Designing a minibinder against a cystatin domain-containing protein from Iguania

Target sequence: MALFRQQSFLFLSWALLVLAAAEEVSQPGFVGGWRDRSVSDPEVMKAAAFAVQAYNEASNSRMYFKGQRILEAKSQVVAGIKYSLTVEMVSTMCEKKGGSGLEKVDLDHCKMPPEGEQKKQVCNFQVWSRPWLQDTQLLHMSCSEMTS

Starting binder: SSEENEKALDRLIEELEEYLETGEVSEEIMNELADGLERLQKIIIDPPPKDEEMRKRIKEKMTKAFDIYSLILAQFQQ

The predicted pose of the binder on its target:
Amino acid sequence: MALFRQQSFLFLSWALLVLAAAEEVSQPGFVGGWRDRSVSDPEVMKAAAFAVQAYNEASNSRMYFKGQRILEAKSQVVAGIKYSLTVEMVSTMCEKKGGSGLEKVDLDHCKMPPEGEQKKQVCNFQVWSRPWLQDTQLLHMSCSEMTS
Amino acid sequence: SSEENEKALDRLIEELEEYLETGEVSEEIMNELADGLERLQKIIIDPPPKDEEMRKRIKEKMTKAFDIYSLILAQFQQ
């Protein structure tokens, strides 16, 4: 183990010296930073689905919204995995019973209204997940309306 | 297998404990550790071990591994 790690470190050190001379890329303190993620990654999609559900629970809208597409996804390893998600939200024709979004609804089967009647928002979510404990929490949600 | 995954997790914990003790980390080492943790947790939960006792052990070890990583990260960013 130690020998394998030393060999990898030496190989990377040589390559980094070449790159550092050209670009001054060394940025100490930038460790475990946000990494770009594929929007089709199943774990990203699960985190987004959780965030969308939390959005509906907090929203005053009488209709459920669904995540039409994930525009950008990043993750960061911490004491778990934190996701930063930018999601385009669109209104659906599924109505919240009693005006609350507490129900588990299959949003994929909710029909959208005609294009000119759709309400759209872009939301930024931070989701913290420890999947091995089935522990997922919404840490941050910020939404802006889109002109439709 | 689940046994192979647990052995990999044990090895990763040993590496994390060594880095926490020595403080001899770099950005590249931190990125490699994060990659390893993320890959391993994905493998372990799909599918989870069938044995209940192994599942409990692995949950505790995964939590420990991510907690140690978080401590190393906090020290490195100071």
């Amino acid at each position: 183990m130690a020998l394998f790690r030393q060999q990898s470190f030496l190989f990377l050190s040589w390559a980094l010296l070449v790159l550092a001379a050209a670009e001054e890329v060394s940025q100490p303190g930038f460790v475990g930073g946000w990494r770009d993620r594929s929007v089709s990654d199943p774990e990203v999609m699960k985190a987004a689905a959780f965030a969308v559900q939390a959005y509906n629970e907090a929203s005053n809208s009488r209709m459920y919204f669904k995540g039409q597409r994930i525009l950008e996804a990043k993750s960061q390893v911490v004491a778990g995995i934190k996701y930063s998600l930018t999601v385009e939200m669109v209104s659906t024709m599924c109505e919240k019973k009693g005006g609350s979004g507490l129900e588990k609804v299959d949003l994929d089967h909710c029909k959208m209204p005609p294009e000119g009647e759709q309400k759209k928002q872009v939301c930024n979510f931070q989701v913290w997940s420890r999947p091995w404990l089935q522990d997922t929490q919404l840490l941050h949600m910020s939404c802006s309306e889109m002109t439709s | 297998s689940s046994e192979e995954n647990e052995k990999a997790l044990d090895r990763l914990i040993e590496e994390l404990e060594e880095y926490l003790e020595t403080g001899e980390v770099s950005e590249e080492i931190m990125n490699e550790l994060a990659d390893g943790l993320e890959r391993l947790q994905k493998i372990i939960i799909d599918p989870p071990p069938k044995d209940e006792e192994m599942r409990k052990r692995i949950k505790e070890k995964m939590t420990k591994a991510f907690d140690i990583y978080s401590l190393i990260l906090a020290q490195f960013q100071q």

All structures and outcomes here come from computer predictions, not from measurements.

1. Problem: What does threonine in place of Ile45, in the binder's second helix, do to the starting design, our first baseline? Solution: Predicted affinity decreases sharply. Ile45 rests against the target's Trp132, whereas the mutant has no reliable docked position. The smaller, more polar threonine probably covers the indole ring poorly.

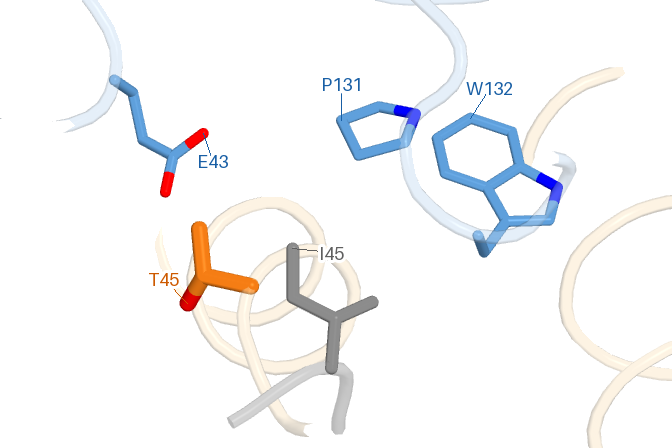
Threonine in place of Ile45, laid onto the baseline's pose near target Pro131 and Trp132, with the old side chain gray, the new orange and the target blue. Throughout, dashed lines are the polar contacts of just the one model drawn; a bond that most other predictions lack is treated as absent in the text.

2. Problem: How does the third helix take arginine in place of Asp67 and phenylalanine in place of Tyr69? Solution: Predicted binding is greatly reduced. Asp67 only grazes target Ala79, and arginine finds no lasting partner. Phe69 meets target Val77 as tyrosine does, but the binder shifts. These contacts do not explain the loss.

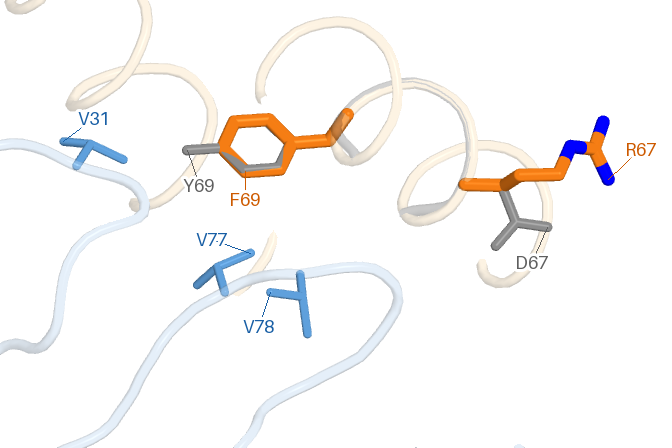
Arginine in place of Asp67 and phenylalanine in place of Tyr69, near target Val77 and Val78.

3. Problem: What follows from aspartate in place of Asn31 and alanine in place of Gln41, both in the second helix? Solution: Predicted binding is improved, and this mutant becomes the baseline. Asn31 hardly reaches target Arg35, but the negatively charged aspartate forms a salt bridge with it. Position 41 trades target Ile81 for Trp132. As the binder resettles, its Glu38 gains a hydrogen bond to target Ser75, and its Lys42 no longer sits near the like-charged target Arg37. Either replacement could be responsible.

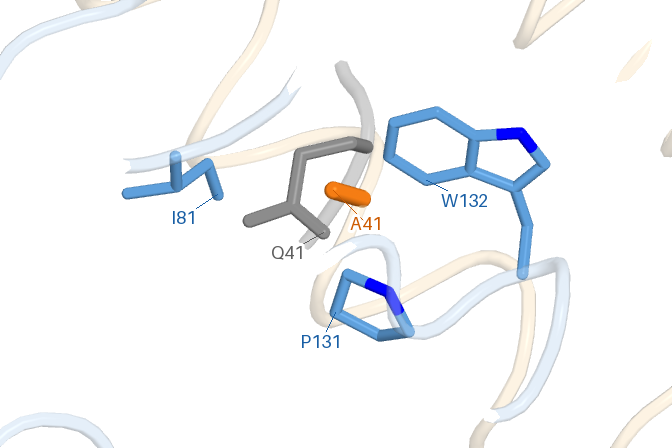
Alanine in place of Gln41, with target Ile81, Pro131 and Trp132.

4. Problem: What happens with glutamine in place of Glu38, isoleucine in place of Lys42 and glycine in place of Phe66? Solution: The set is predicted to destabilize the complex severely, and no binding position is clear. In the baseline, Glu38 pairs with target Arg35 and Arg37, Lys42 touches target Glu43, and Phe66 lies across target Val77, Ala79, Gly80, Ile81 and Trp132. Lost charges, lost packing and glycine's tendency to loosen helices may all contribute.

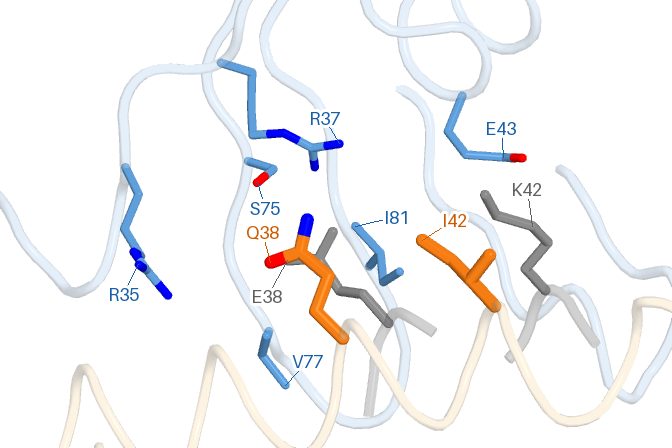
Glutamine in place of Glu38 and isoleucine in place of Lys42, with target Arg35, Arg37 and Glu43.

5. Problem: How does the binder fare with arginine in place of Lys42, aspartate in place of Ser70 and valine in place of Leu73? Solution: Predicted affinity increases, so all three enter the baseline. Arg42 stays against target Glu43. Asp70 keeps serine's hydrogen bond to the backbone of target Ala79 and adds contact with Val78. Leu73 only brushes target Gln76 and Val77, whereas valine settles against Val31 and Gly32. The binder shifts and its Asp31 loses its salt bridge, so better loop packing may outweigh that pairing.

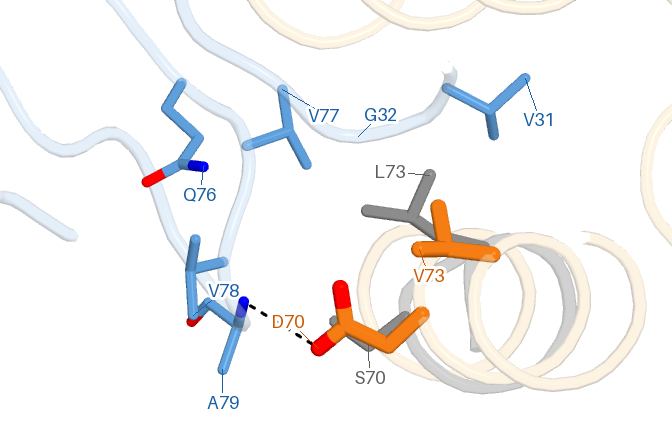
Aspartate in place of Ser70 and valine in place of Leu73, with target Val31, Gly32, Val78 and Ala79.

6. Problem: What comes of valine in place of Ile44, alanine in place of Phe66 and asparagine in place of Gln77? Solution: Predicted binding is essentially unchanged, and the baseline stays. Neither residue at 44 engages the target steadily. Ala66 retains target Ala79 and Trp132 but gives up Val77, Gly80 and Ile81, while Asn77 adds contact with target Phe30. A loss and a gain may be cancelling.

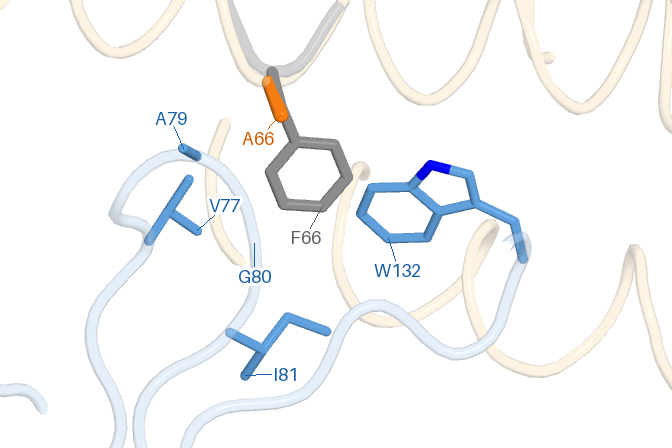
Alanine in place of Phe66, with target Val77, Ala79, Gly80, Ile81 and Trp132.

7. Problem: What is the effect of aspartate in place of Glu27, in the second helix? Solution: Predicted affinity stays about level, and the replacement is not kept. Glu27 hydrogen-bonds to the backbone of target Phe30, which the shorter aspartate scarcely reaches. The binder moves and its Asp31 regains the salt bridge to target Arg35, perhaps compensating.

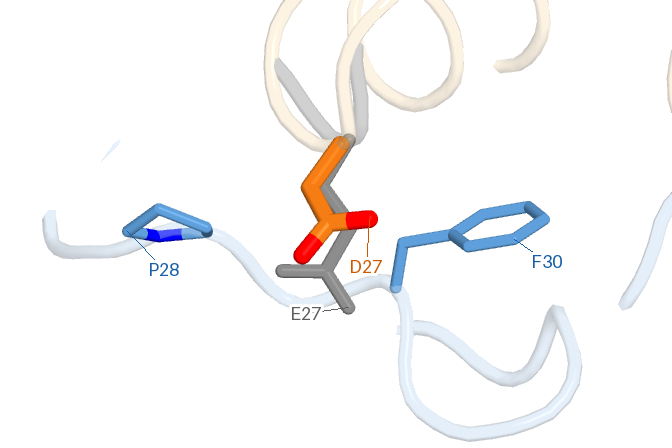
Aspartate in place of Glu27, with target Pro28 and Phe30.

8. Problem: What about methionine in place of Ala34, further along that helix? Solution: This is expected to hurt binding badly. Both side chains contact target Arg35 and Val77, but with methionine the binder is displaced. The likely reason is too little room for a long side chain.

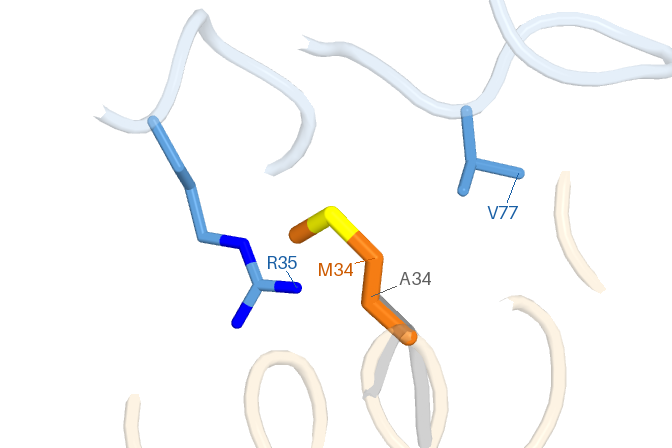
Methionine in place of Ala34, with target Arg35 and Val77.

9. Problem: What does asparagine in place of Gln77, late in the third helix, do alone? Solution: It is expected to help, and it joins the baseline. The shorter amide preserves the hydrogen bond to the backbone of target Val31 and also nestles against Phe30, suggesting a closer fit. The other replacements in mutant 6 thus appear to have offset this benefit.

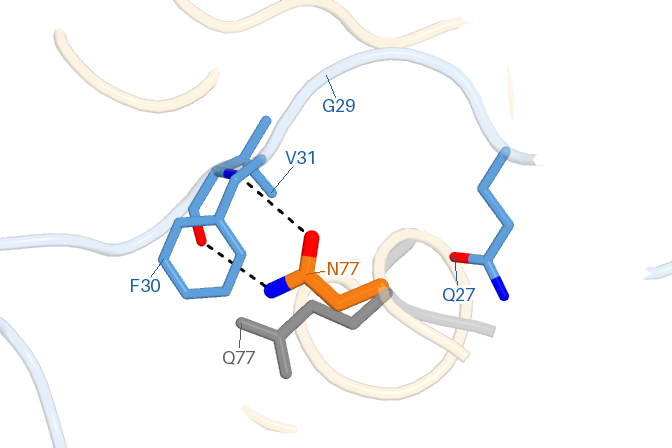
Asparagine in place of Gln77, with target Phe30 and Val31.

10. Problem: What results from glutamine in place of Leu37, asparagine in place of Phe66 and serine in place of Asn77? Solution: Predicted affinity is far lower, and the docking becomes uncertain. Leu37 only skims target Val77, but Phe66 covers the target's hydrophobic patch and Asn77 holds its Phe30–Val31 loop. Polar groups at 37 and 66 may be costly to bury, and serine may be too short.

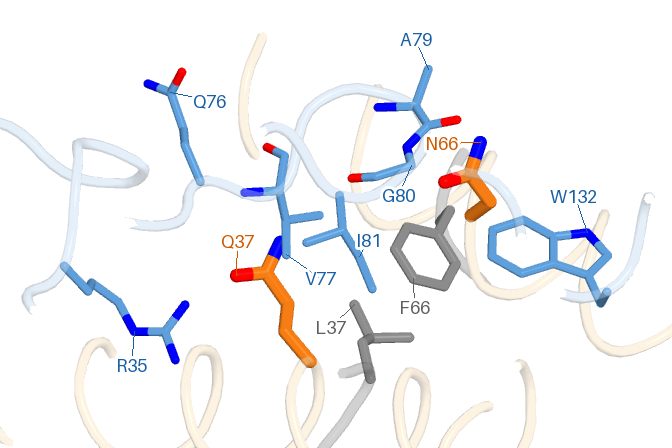
Glutamine in place of Leu37 and asparagine in place of Phe66, laid onto the baseline's pose near target Val77, Ile81 and Trp132.

11. Problem: How does valine in place of Phe76, in the third helix, compare? Solution: Predicted binding is about the same, so phenylalanine stays. Valine keeps contact with target Val31 and exchanges Gly29 for Pro28. An aromatic ring seems unnecessary here.

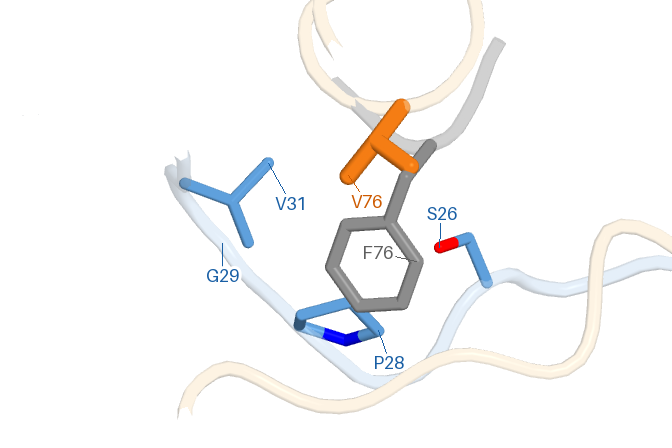
Valine in place of Phe76, with target Pro28, Gly29 and Val31.

12. Problem: What happens with tyrosine in place of Thr63 and threonine in place of the terminal Gln78? Solution: Predicted affinity decreases. Thr63 hydrogen-bonds to target Trp132, while tyrosine leans on Leu133 instead. The binder's Ile45 also loses target Trp132, and its Asp70 loses Val78. Position 78 has no stable contact either way, making the bulky tyrosine the likelier cause.

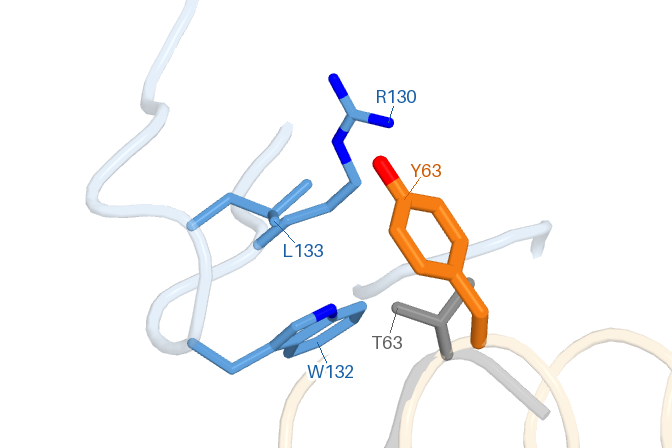
Tyrosine in place of Thr63, with target Trp132 and Leu133.

13. Problem: What do tryptophan in place of Asp35 and isoleucine in place of Tyr69 bring? Solution: Predicted binding is strongly reduced, with no dependable placement on the target. Asp35 forms salt bridges with target Arg35 and Arg37, which neutral tryptophan cannot reproduce. Tyr69 lies against target Val77, where a branched side chain may fit differently. The two effects cannot be separated.

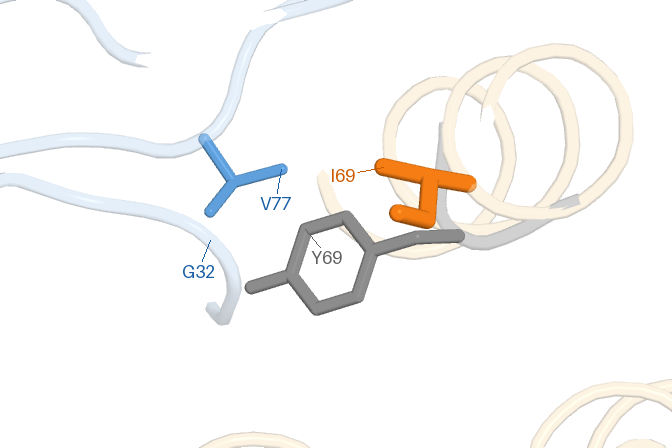
Isoleucine in place of Tyr69, laid onto the baseline's pose near target Gly32 and Val77.

14. Problem: How does methionine in place of both Ala41 and Asp70 turn out? Solution: The pair is predicted to destabilize the complex greatly. Met41 adds target Ile81 to alanine's contacts with Pro131 and Trp132. Met70 touches target Val78 and Ala79 but lacks aspartate's hydrogen bond to the Ala79 backbone. Crowding at 41 or the missing bond could outweigh the added contacts.

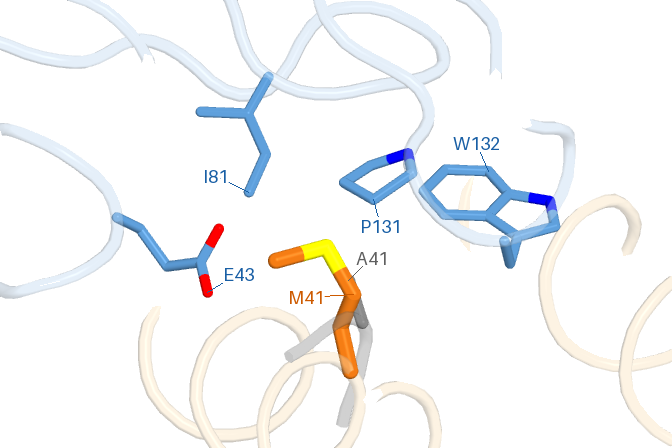
Methionine in place of Ala41, with target Ile81, Pro131 and Trp132.

15. Problem: What follows from alanine in place of Ser26, tryptophan in place of Asp31 and leucine in place of Phe66? Solution: Predicted affinity falls steeply, and no convincing complex emerges. In the baseline, Ser26 sits in a loop just brushing target Val31, Asp31 lies against target Arg35, and Phe66 spans the hydrophobic patch. Since alanine at 66 is tolerated in mutant 6, leucine's smaller size is an incomplete explanation; its shape or the bulk of Trp31 may matter.

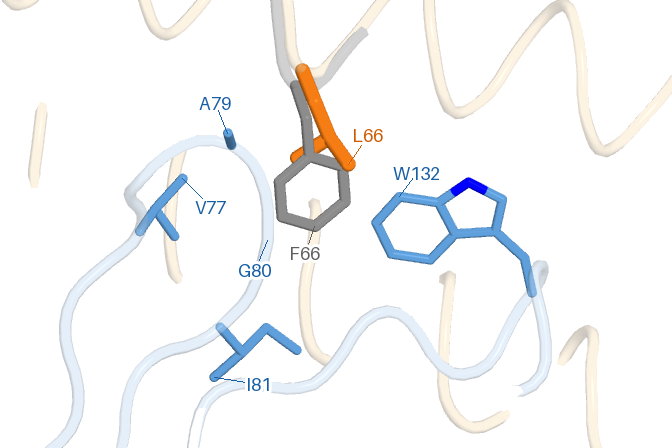
Leucine in place of Phe66, laid onto the baseline's pose near target Val77, Ile81 and Trp132.

16. Problem: What is the outcome of isoleucine in place of Glu38, threonine in place of Arg42 and tyrosine in place of Asn77? Solution: Together they are expected to hurt binding considerably. Ile38 contacts target Val77 and Ile81 but forfeits glutamate's salt bridges to Arg35 and Arg37 and its hydrogen bond to Ser75. Thr42 still meets target Glu43. Tyr77 loses the bond to target Val31 and hardly reaches Phe30. The binder shifts, and the missing polar anchors plausibly explain the loss.

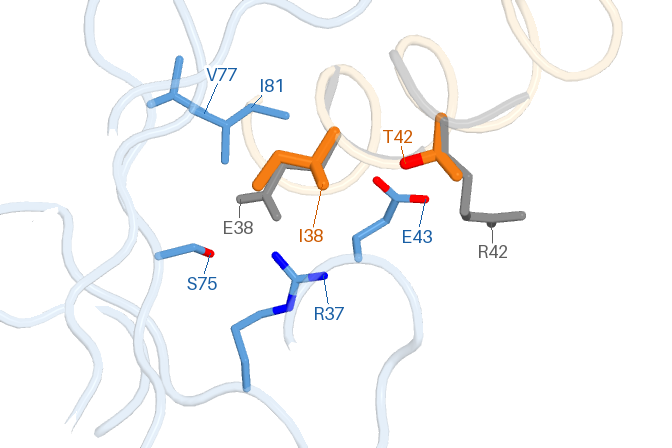
Isoleucine in place of Glu38 and threonine in place of Arg42, with target Arg37, Glu43, Ser75 and Ile81.

17. Problem: What about leucine in place of Asp31 together with valine in place of Phe76? Solution: Predicted binding is practically unchanged, and the baseline stands. Leucine lies against target Arg35 as aspartate does, and Val76 again swaps target Gly29 for Pro28. Position 31 apparently needs no charge in this setting.

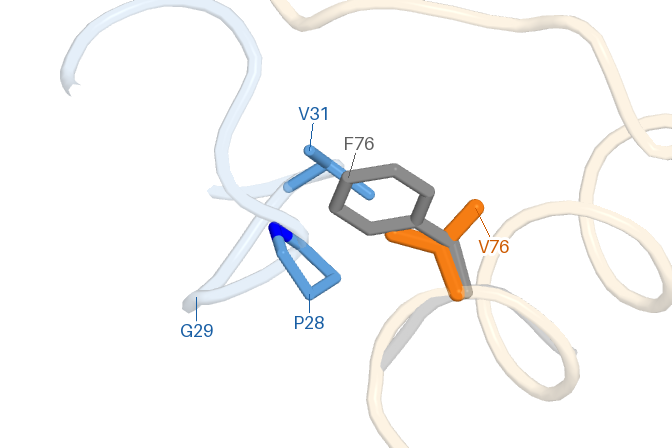
Valine in place of Phe76, with target Pro28, Gly29 and Val31.

The best design is mutant 9, carrying Asp31, Ala41, Arg42, Asp70, Val73 and Asn77. Its interface is modelled with confidence, and its predicted affinity is far higher than the starting binder's.

Final binder: SSEENEKALDRLIEELEEYLETGEVSEEIMDELADGLERLARIIIDPPPKDEEMRKRIKEKMTKAFDIYDLIVAQFNQ

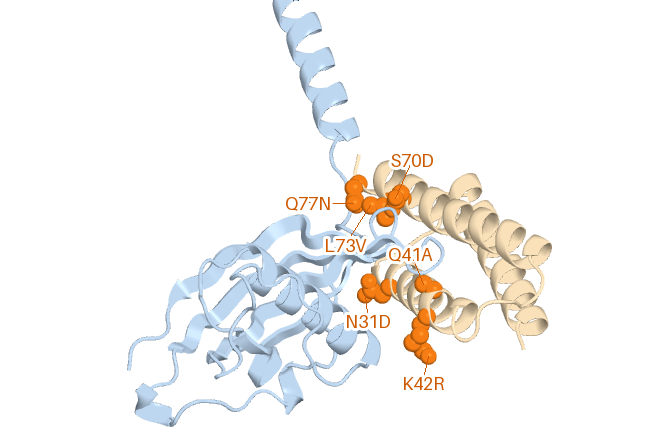
The final complex, with the target pale blue, the binder pale orange and side chains that differ from the start as orange spheres.

For this target, the predictions favor a binder that surrounds Trp132 and the Val77–Ile81 stretch with hydrophobic side chains. On the binder, Ile45, Met62 and Phe66 meet that tryptophan, Thr63 hydrogen-bonds to it, and Tyr69 covers target Val77. Small residues appear to suit binder positions 34 and 41.

They also favor acidic side chains at binder positions 35 and 38, facing target Arg35 and Arg37, and short hydrogen-bonding ones at 70 and 77, reaching the backbone of target Ala79 and Val31. Binder positions 27, 31 and 76 tolerate some variation.

The changes to avoid are a polar threonine at 45, bulk at 34 and probably at 41 and 63, and removal of the acidic or hydrogen-bonding anchors. Only the effects at 27, 34, 45, 76 and 77 are seen in isolation, so the remaining preferences are less certain.